The target was the CRISPR-associated protein Cas2 from Campylobacterales: MENIELVVILDVENLKDKEKFEKHLKKEGFNIVPEEEFVYTGISSTTTFSTKAYILEVFKKGLQKTEFDSCNMVFLLNETPYPPYIYDKTTNDFEEVK

The starting design was a nanobody (VHH) of 125 residues: EVQLVESGGGLVQPGGSLRLSCAASGFTMYNLSDYWVRQAPGKGLEWVSEIRPKTGTTKYPQSVRGRFTISRDNAKNTLYLQMNSLRPEDTAVYYCAKGLPGPIRGSDSGRIVVRGQGTLVTVSS

Folding the sequences together gives this model.
Amino acid sequence: MENIELVVILDVENLKDKEKFEKHLKKEGFNIVPEEEFVYTGISSTTTFSTKAYILEVFKKGLQKTEFDSCNMVFLLNETPYPPYIYDKTTNDFEEVK
Amino acid sequence: EVQLVESGGGLVQPGGSLRLSCAASGFTMYNLSDYWVRQAPGKGLEWVSEIRPKTGTTKYPQSVRGRFTISRDNAKNTLYLQMNSLRPEDTAVYYCAKGLPGPIRGSDSGRIVVRGQGTLVTVSS
Repeated sequence: MENIELVVILDVENLKDKEKFEKHLKKEGFNIVPEEEFVYTGISSTTTFSTKAYILEVFKKGLQKTEFDSCNMVFLLNETPYPPYIYDKTTNDFEEVK
Repeated sequence: EVQLVESGGGLVQPGGSLRLSCAASGFTMYNLSDYWVRQAPGKGLEWVSEIRPKTGTTKYPQSVRGRFTISRDNAKNTLYLQMNSLRPEDTAVYYCAKGLPGPIRGSDSGRIVVRGQGTLVTVSS
């Protein structure tokens, strides 16, 4: 099974501790794109289904380590875009924008 | 559903002007760039402008610099392309798109998150 290249892009408002958030992402295997704010890359060696679930879980846990007002997320797997997600503070989880 | 709808294309004489519009519906992402790209008959996609909604920073390739102006009305969630001093080689289907920030040279098919269906611009006598 060939590797999946991924890019994750966030619109996050008022993230209090960006360093703590990004330290979590690095620990989980994501790279920070230095020329951009809140753009991250990675490589996955599993299915697209599992990769999507992993992205959602890692970014959720990272956000939960700090305070923030809002977060929208878009990601691409092997250059294929997926529906965007919005973090719902009432459920403490990402919800797909349908 | 995220949708982009282009309008404003048509037939214009060389030296003329057109203003293209792109209405967006659905969610808004500040960290995605807005683009106009074009495809002339039998050619690949060519990037013609980029604007970041968050900062308003604009970029243009040399082929259109000074003639085309990208702009955005955030309140209306609408992207514009003002095209002046049009030339026959500007004839193409024009698409608006949202995609990864940064410079696009050559093919950009791997950087587009969403693209409209396009509007035809024909520059001819």

The site combined a hydrophobic strand surface (target Val7, Ile9, Val74 and Leu76) with an acidic flank (target Asp11, Glu13 and the loop residues Glu36 and Glu37). In the binder's CDR1, Met29 and Leu32 lay against the strands, while Asn31 formed hydrogen bonds with target Leu10, Asp11 and Glu37. From CDR2, Arg52 and Lys54 formed salt bridges with target Glu36 and Glu37, respectively. CDR3 covered more of the hydrophobic surface with Leu100 and Val113.

Residues were numbered sequentially along each chain, not by an antibody scheme. Every structure and every effect on binding was computed rather than measured.

The first design changed binder lysine 54 to tyrosine, and its predicted binding fell far behind that of the start. In CDR2, the lysine had paired with target Glu37, whereas the tyrosine variant could not be placed reliably on the target. A neutral ring was probably a poor substitute for a positive charge beside this acidic loop.

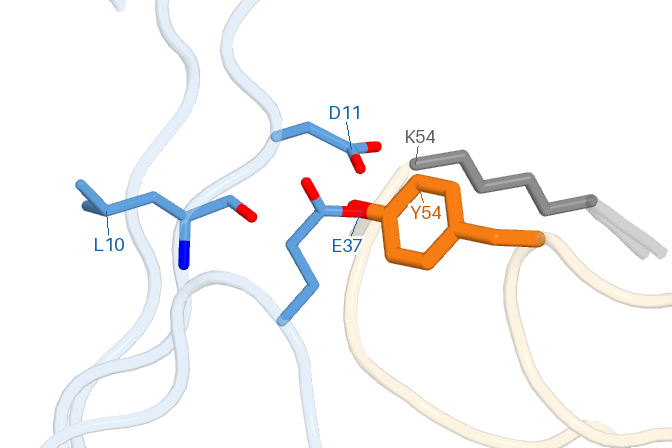
Lysine 54 to tyrosine, overlaid on the earlier pose, with the old side chain gray, the new one orange and target Leu10, Asp11 and Glu37 blue. These views use one predicted model apiece and draw its polar contacts as dashes; a bond that most other predictions lack is treated as absent in the text.

Changing binder asparagine 31 to tyrosine was predicted to undermine the interaction severely. This CDR1 asparagine had rested on target Ile9 and hydrogen-bonded to the backbone of target Leu10 and Glu37. No dependable binding mode emerged with tyrosine, suggesting that a large ring could not stand in for a small amide so close to the target's main chain.

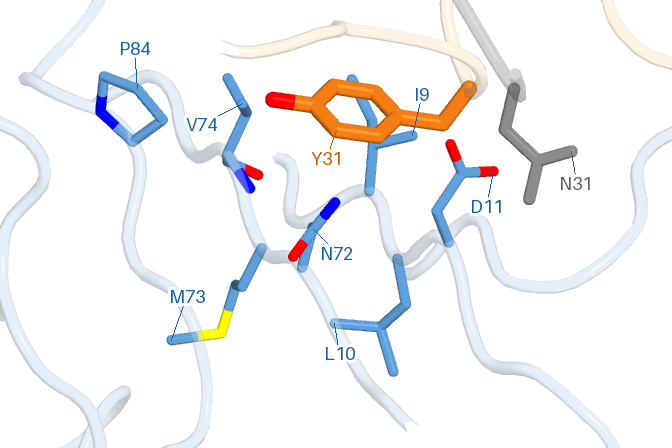
Asparagine 31 to tyrosine, overlaid on the earlier pose, near target Ile9, Asp11, Asn72 and Val74.

With binder asparagine 31 changed to leucine, the design was expected to bind far more weakly. Its position on the target was uncertain. Leucine is close to asparagine in size but has no side-chain hydrogen-bonding groups, so the polar bonds, and not size alone, appeared to matter.

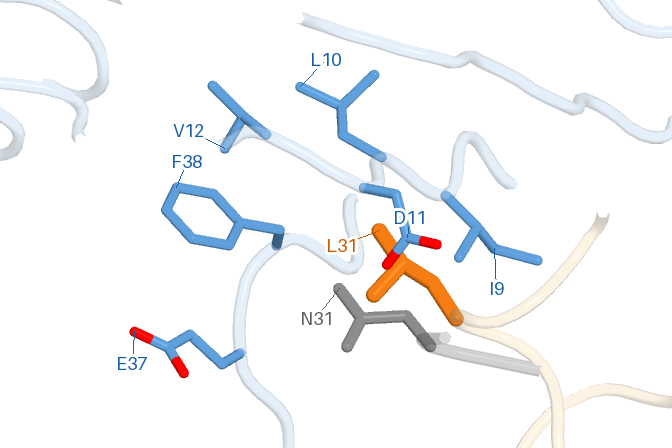
Asparagine 31 to leucine, overlaid on the earlier pose, near target Leu10, Asp11 and Glu37.

For the replacement of binder arginine 111 with glycine, the computed change in binding was an increase, and this design became the running best. The CDR3 arginine had made no lasting contact, while glycine just grazed target Leu76 and Glu79. Removing a long, unengaged side chain may have let the loop settle closer, although such light contacts explained little by themselves.

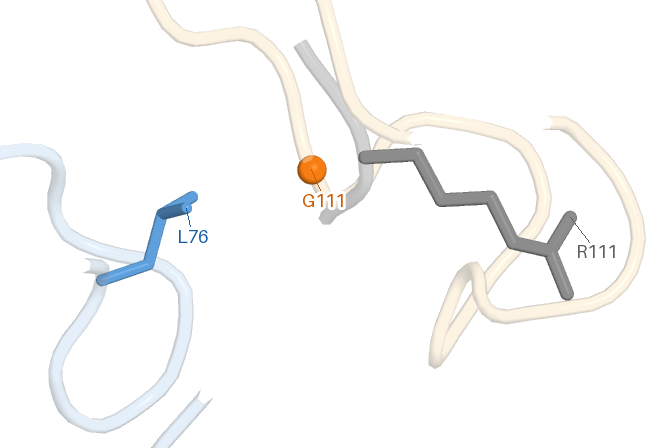
Arginine 111 to glycine, beside target Leu76.

According to the prediction, changing binder leucine 100 to phenylalanine gave worse binding than the running best. The ring kept this CDR3 residue's contacts with target Val7, Ile9 and Leu76 and added Val74 and Phe75. However, binder Asn31 lost its hydrogen bond to target Glu37, and binder Arg52 and Pro101 parted from target Glu36. Broader hydrophobic packing apparently came at the expense of the hold on the acidic loop.

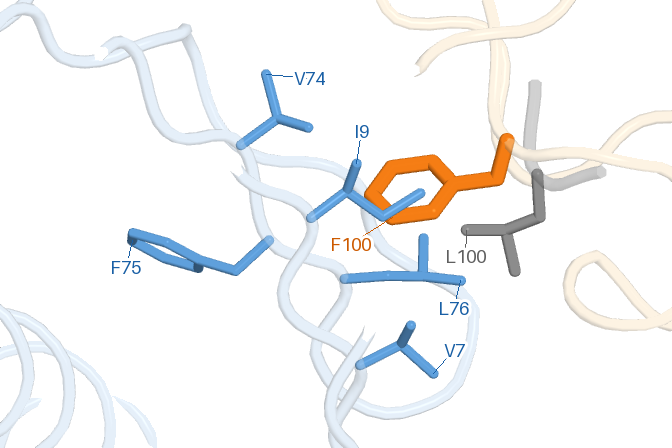
Leucine 100 to phenylalanine, among target Val7, Ile9, Val74, Phe75 and Leu76.

When binder asparagine 31 was changed to histidine, modelled binding trailed that of the running best by a wide margin. The complex had no well-defined arrangement. Histidine can form hydrogen bonds, but its ring presumably could not reproduce the amide's geometry against the backbone of target Leu10 and Glu37.

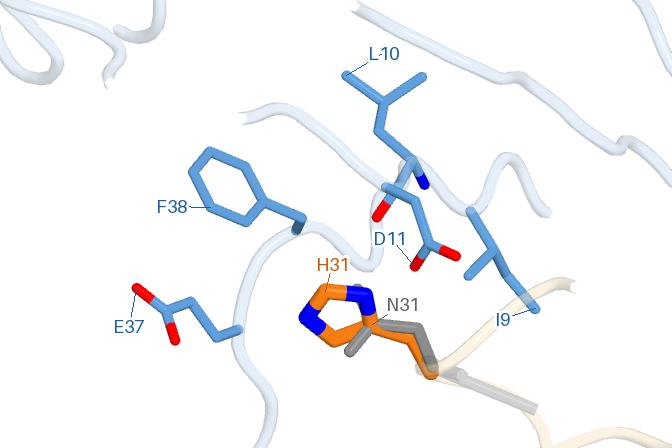
Asparagine 31 to histidine, near target Leu10, Asp11 and Glu37.

Binder asparagine 31 to tyrosine, now tested alongside Gly111, greatly weakened the predicted interaction. Once more the binder could not be positioned with confidence, so the gain in CDR3 did not appear to offset the loss of the asparagine's hydrogen bonds.

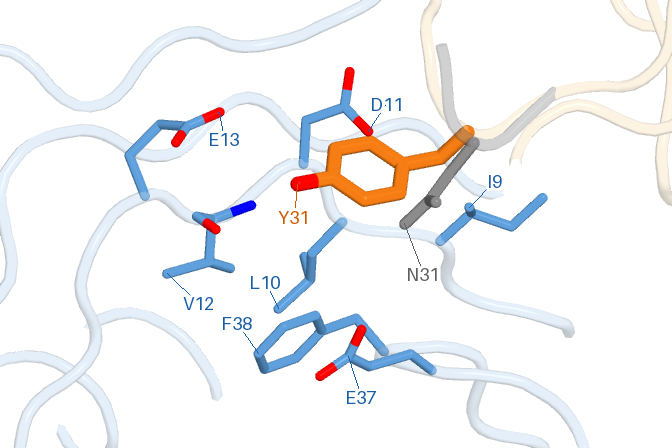
Asparagine 31 to tyrosine, overlaid on the earlier pose, near target Asp11, Glu13, Glu37 and Phe38.

The design changing binder leucine 32 to tyrosine was computed to bind much more weakly. This CDR1 leucine had leaned on target Ile9, and the variant found no convincing fit. A longer, hydroxyl-bearing ring may have been hard to accommodate on that nonpolar surface.

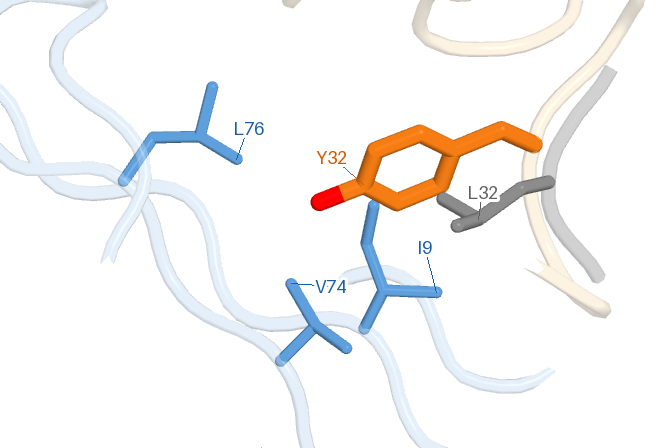
Leucine 32 to tyrosine, near target Ile9, Val74 and Leu76.

For binder leucine 100 to tryptophan, the predicted effect was a large decrease in binding. Leucine had fitted against target Val7, Ile9 and Leu76, but tryptophan left the binder's placement unresolved. Together with the phenylalanine result, this suggested that larger aromatic rings were progressively less well tolerated here.

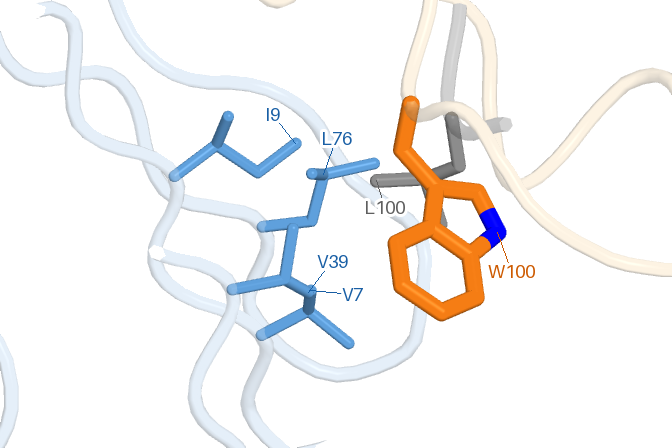
Leucine 100 to tryptophan, near target Val7, Ile9, Val39 and Leu76.

In the prediction, the design changing binder glycine 111 to tryptophan bound worse than the running best. The glycine's light touch on target Leu76 and Glu79 gave way to no persistent contact, and binder Lys54 lost its salt bridge with target Glu37. Like arginine, tryptophan seemed to add bulk without finding a partner.

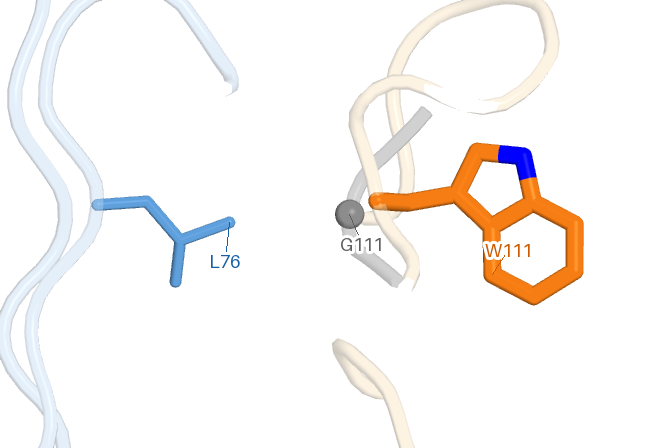
Glycine 111 to tryptophan, beside target Leu76.

After binder methionine 29 was changed to glycine, predicted binding fell short of that of the running best. The methionine had stretched from CDR1 across target Ile9, Leu10, Asp11, Asn72, Met73 and Val74, whereas glycine offered only a backbone hydrogen bond to Asn72. Binder Tyr30 moved against target Val74 and Pro84 but apparently could not compensate. Binder Asn31 also lost its backbone bond to target Asp11, and binder Lys54 its salt bridge.

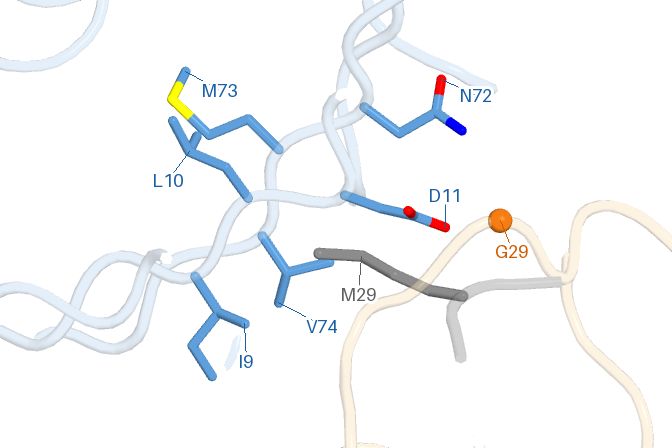
Methionine 29 to glycine, among target Ile9, Asp11, Asn72 and Val74.

Changing binder tyrosine 30 to lysine reinforced the modelled interaction, and the replacement joined Gly111 in the running best. The tyrosine had engaged target Asp11 only through its backbone. Lysine kept that hydrogen bond, packed against Asp11 and formed a salt bridge with target Glu13, so a positive charge probably suited this acidic flank. Elsewhere, binder Gly106 gained a backbone hydrogen bond to target Glu79 and binder Val113 reached target Leu76, although binder Arg52 lost its salt bridge.

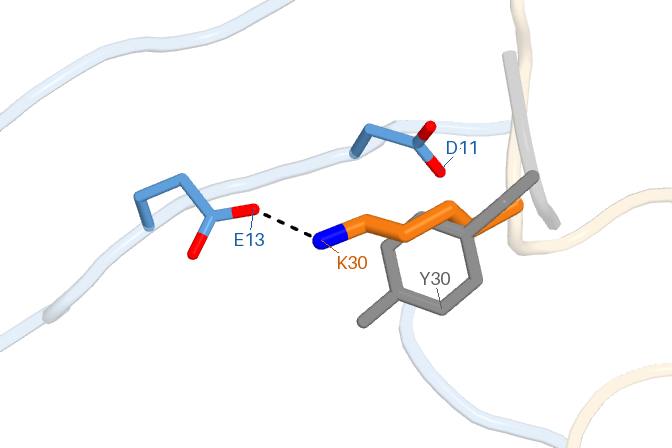
Tyrosine 30 to lysine, beside target Asp11 and Glu13.

With binder proline 103 changed to tyrosine, the design was predicted to bind more weakly. The CDR3 proline had only brushed target Glu36, and tyrosine found no stable partner. Binder Arg52 regained its salt bridge, but binder Lys30 and Asn31 lost contacts with target Asp11, as did binder Ile104 with target Val33. Proline's rigidity may have helped to shape the loop.

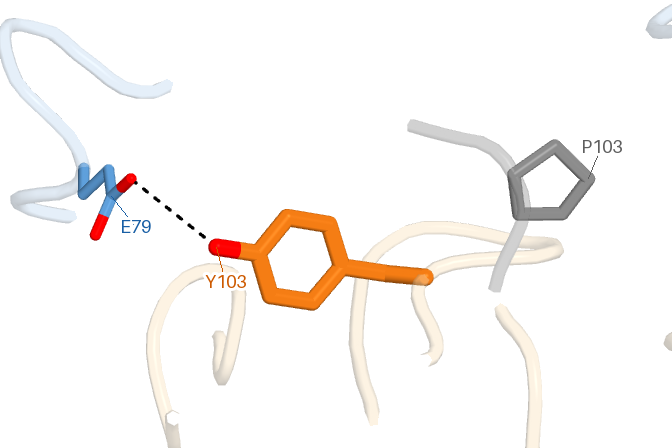
Proline 103 to tyrosine, with the earlier binder overlaid on the new pose, near target Glu79.

For binder leucine 100 to methionine, the computed effect was an increase in binding, and the replacement was carried forward. Methionine retained the packing against target Val7 and Leu76 and extended to Glu79. Binder Arg52 recovered its salt bridge with target Glu36, while binder Asn31 and Ile104 gained packing on target Glu37 and Val7, respectively. A flexible, unbranched chain plausibly adapted to the surface in a way that rings could not.

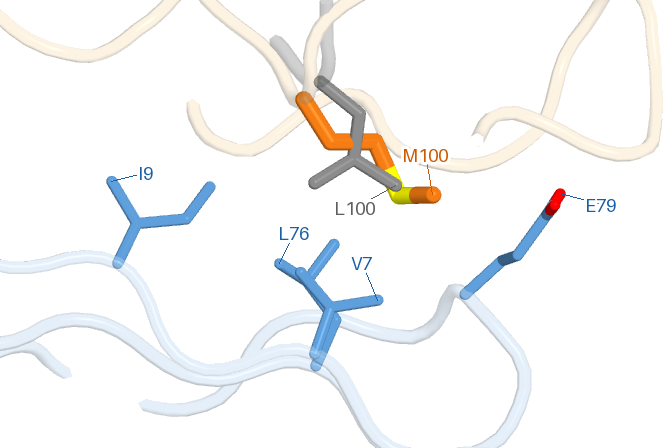
Leucine 100 to methionine, among target Val7, Ile9, Leu76 and Glu79.

Binder asparagine 31 to tyrosine, introduced into this updated design, gave far worse predicted binding than the running best. By then the asparagine's side chain also hydrogen-bonded to target Asp11, in addition to the backbone of target Leu10 and Glu37. Without that network, no trustworthy complex was obtained.

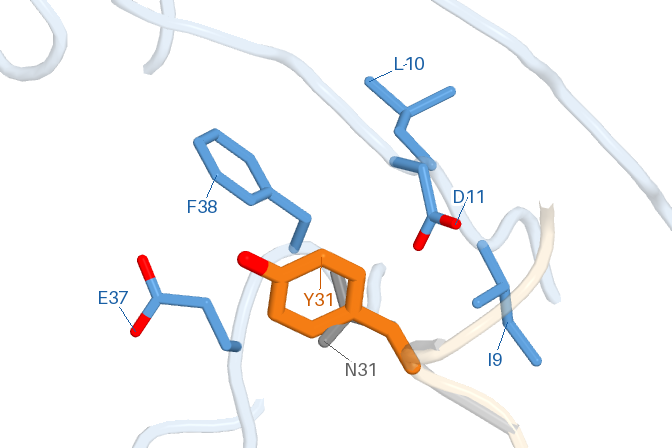
Asparagine 31 to tyrosine, overlaid on the earlier pose, near target Ile9, Leu10, Asp11 and Glu37.

When binder methionine 29 was changed to proline, computed binding lagged far behind that of the running best. The binder's orientation became uncertain. Proline is too short to span the strands from target Ile9 to Val74, and its ring may also have distorted CDR1, which would explain a heavier penalty than glycine incurred.

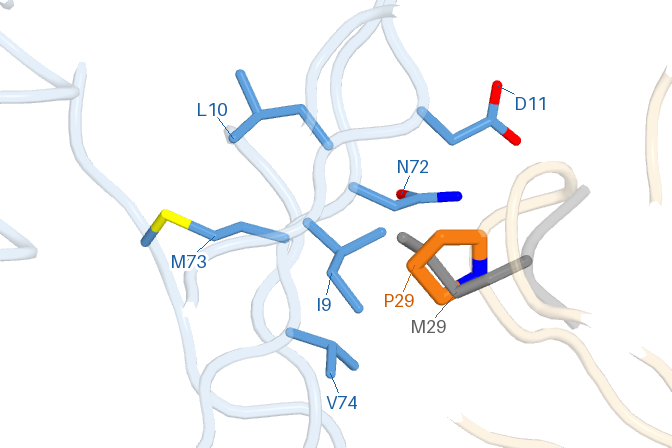
Methionine 29 to proline, near target Ile9, Asp11, Asn72 and Val74.

Changing binder lysine 54 to glutamate sharply undermined the predicted interaction. Lysine had packed against target Glu36 and paired with Glu37. Glutamate still touched Glu37 but formed no salt bridge, and binder Asn31 lost its packing on that residue. Repulsion from the acidic loop was the likely cause, in keeping with the earlier cost of removing the positive charge.

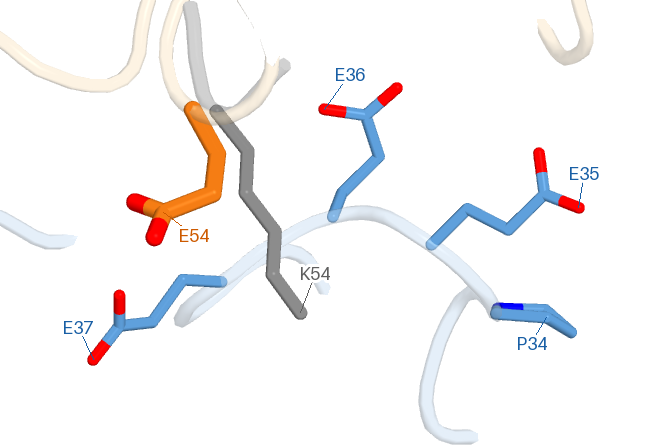
Lysine 54 to glutamate, beside target Pro34, Glu35, Glu36 and Glu37.

The design changing binder asparagine 31 to lysine was expected to bind far more weakly. It adopted no clear position, despite the nearby negative charges of target Asp11 and Glu37. A complementary charge on a long chain apparently could not replace the short amide's hydrogen bonds.

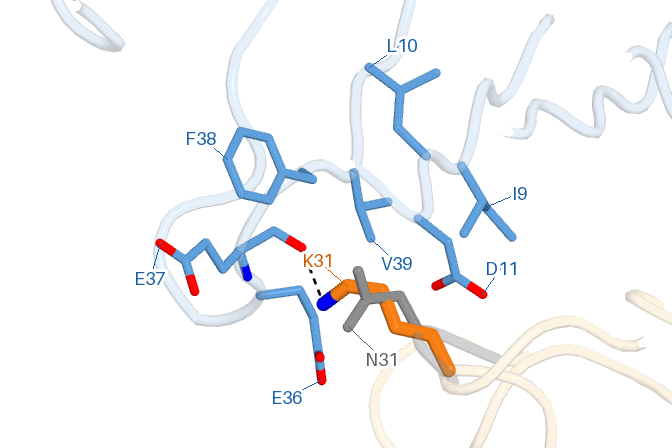
Asparagine 31 to lysine, near target Leu10, Asp11, Glu36 and Glu37.

For binder methionine 100 to glutamine, the predicted change in binding was an increase, and this design became the running best. Glutamine stayed against target Val7 and Leu76 but no longer reached Glu79. Binder Pro53 gained contact with target Glu36, while binder Ile104 left target Val7 and Val33, and binder Gly106 lost its hydrogen bond to target Glu79. Glutamine shares methionine's slender, flexible shape, but the contacts did not explain its advantage.

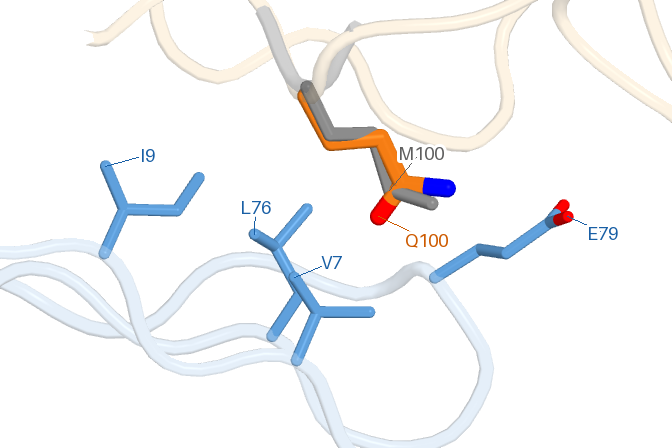
Methionine 100 to glutamine, among target Val7, Ile9, Leu76 and Glu79.

The best design overall combined tyrosine 30 to lysine, leucine 100 to glutamine and arginine 111 to glycine. Its interface was modelled with confidence, and its predicted binding far exceeded that of the start.

Its sequence was: EVQLVESGGGLVQPGGSLRLSCAASGFTMKNLSDYWVRQAPGKGLEWVSEIRPKTGTTKYPQSVRGRFTISRDNAKNTLYLQMNSLRPEDTAVYYCAKGQPGPIRGSDSGGIVVRGQGTLVTVSS

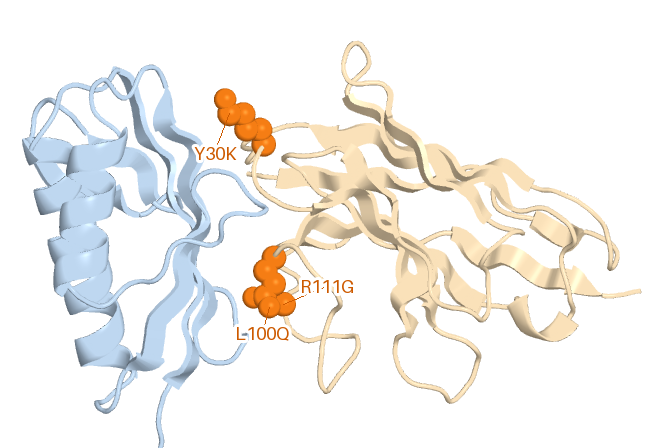
The whole final complex, with the target pale blue, the binder pale orange and side chains that differ from the start as orange spheres.

Taken together, the predictions favored a binder anchored through CDR1, with the long hydrophobic Met29 across the target's strands, the aliphatic Leu32 on target Ile9, and the small amide of Asn31 bonded to target Leu10, Asp11 and Glu37. Around this core they favored positive charge. Binder Lys30 paired with target Glu13 and binder Arg52 with target Glu36, while binder Lys54 ended up against target Glu36 and Glu37, hydrogen-bonded to the backbone of target Pro34.

In CDR3, the predictions favored a slender side chain at position 100 (glutamine, then methionine), proline at 103 and glycine at 111, whose backbone bonded to that of target Glu79 in the final complex. They disfavored every replacement tried for binder Asn31, glycine or proline at 29, loss of the positive charge at 54, and the aromatic residues tested at 32, 100, 103 and 111.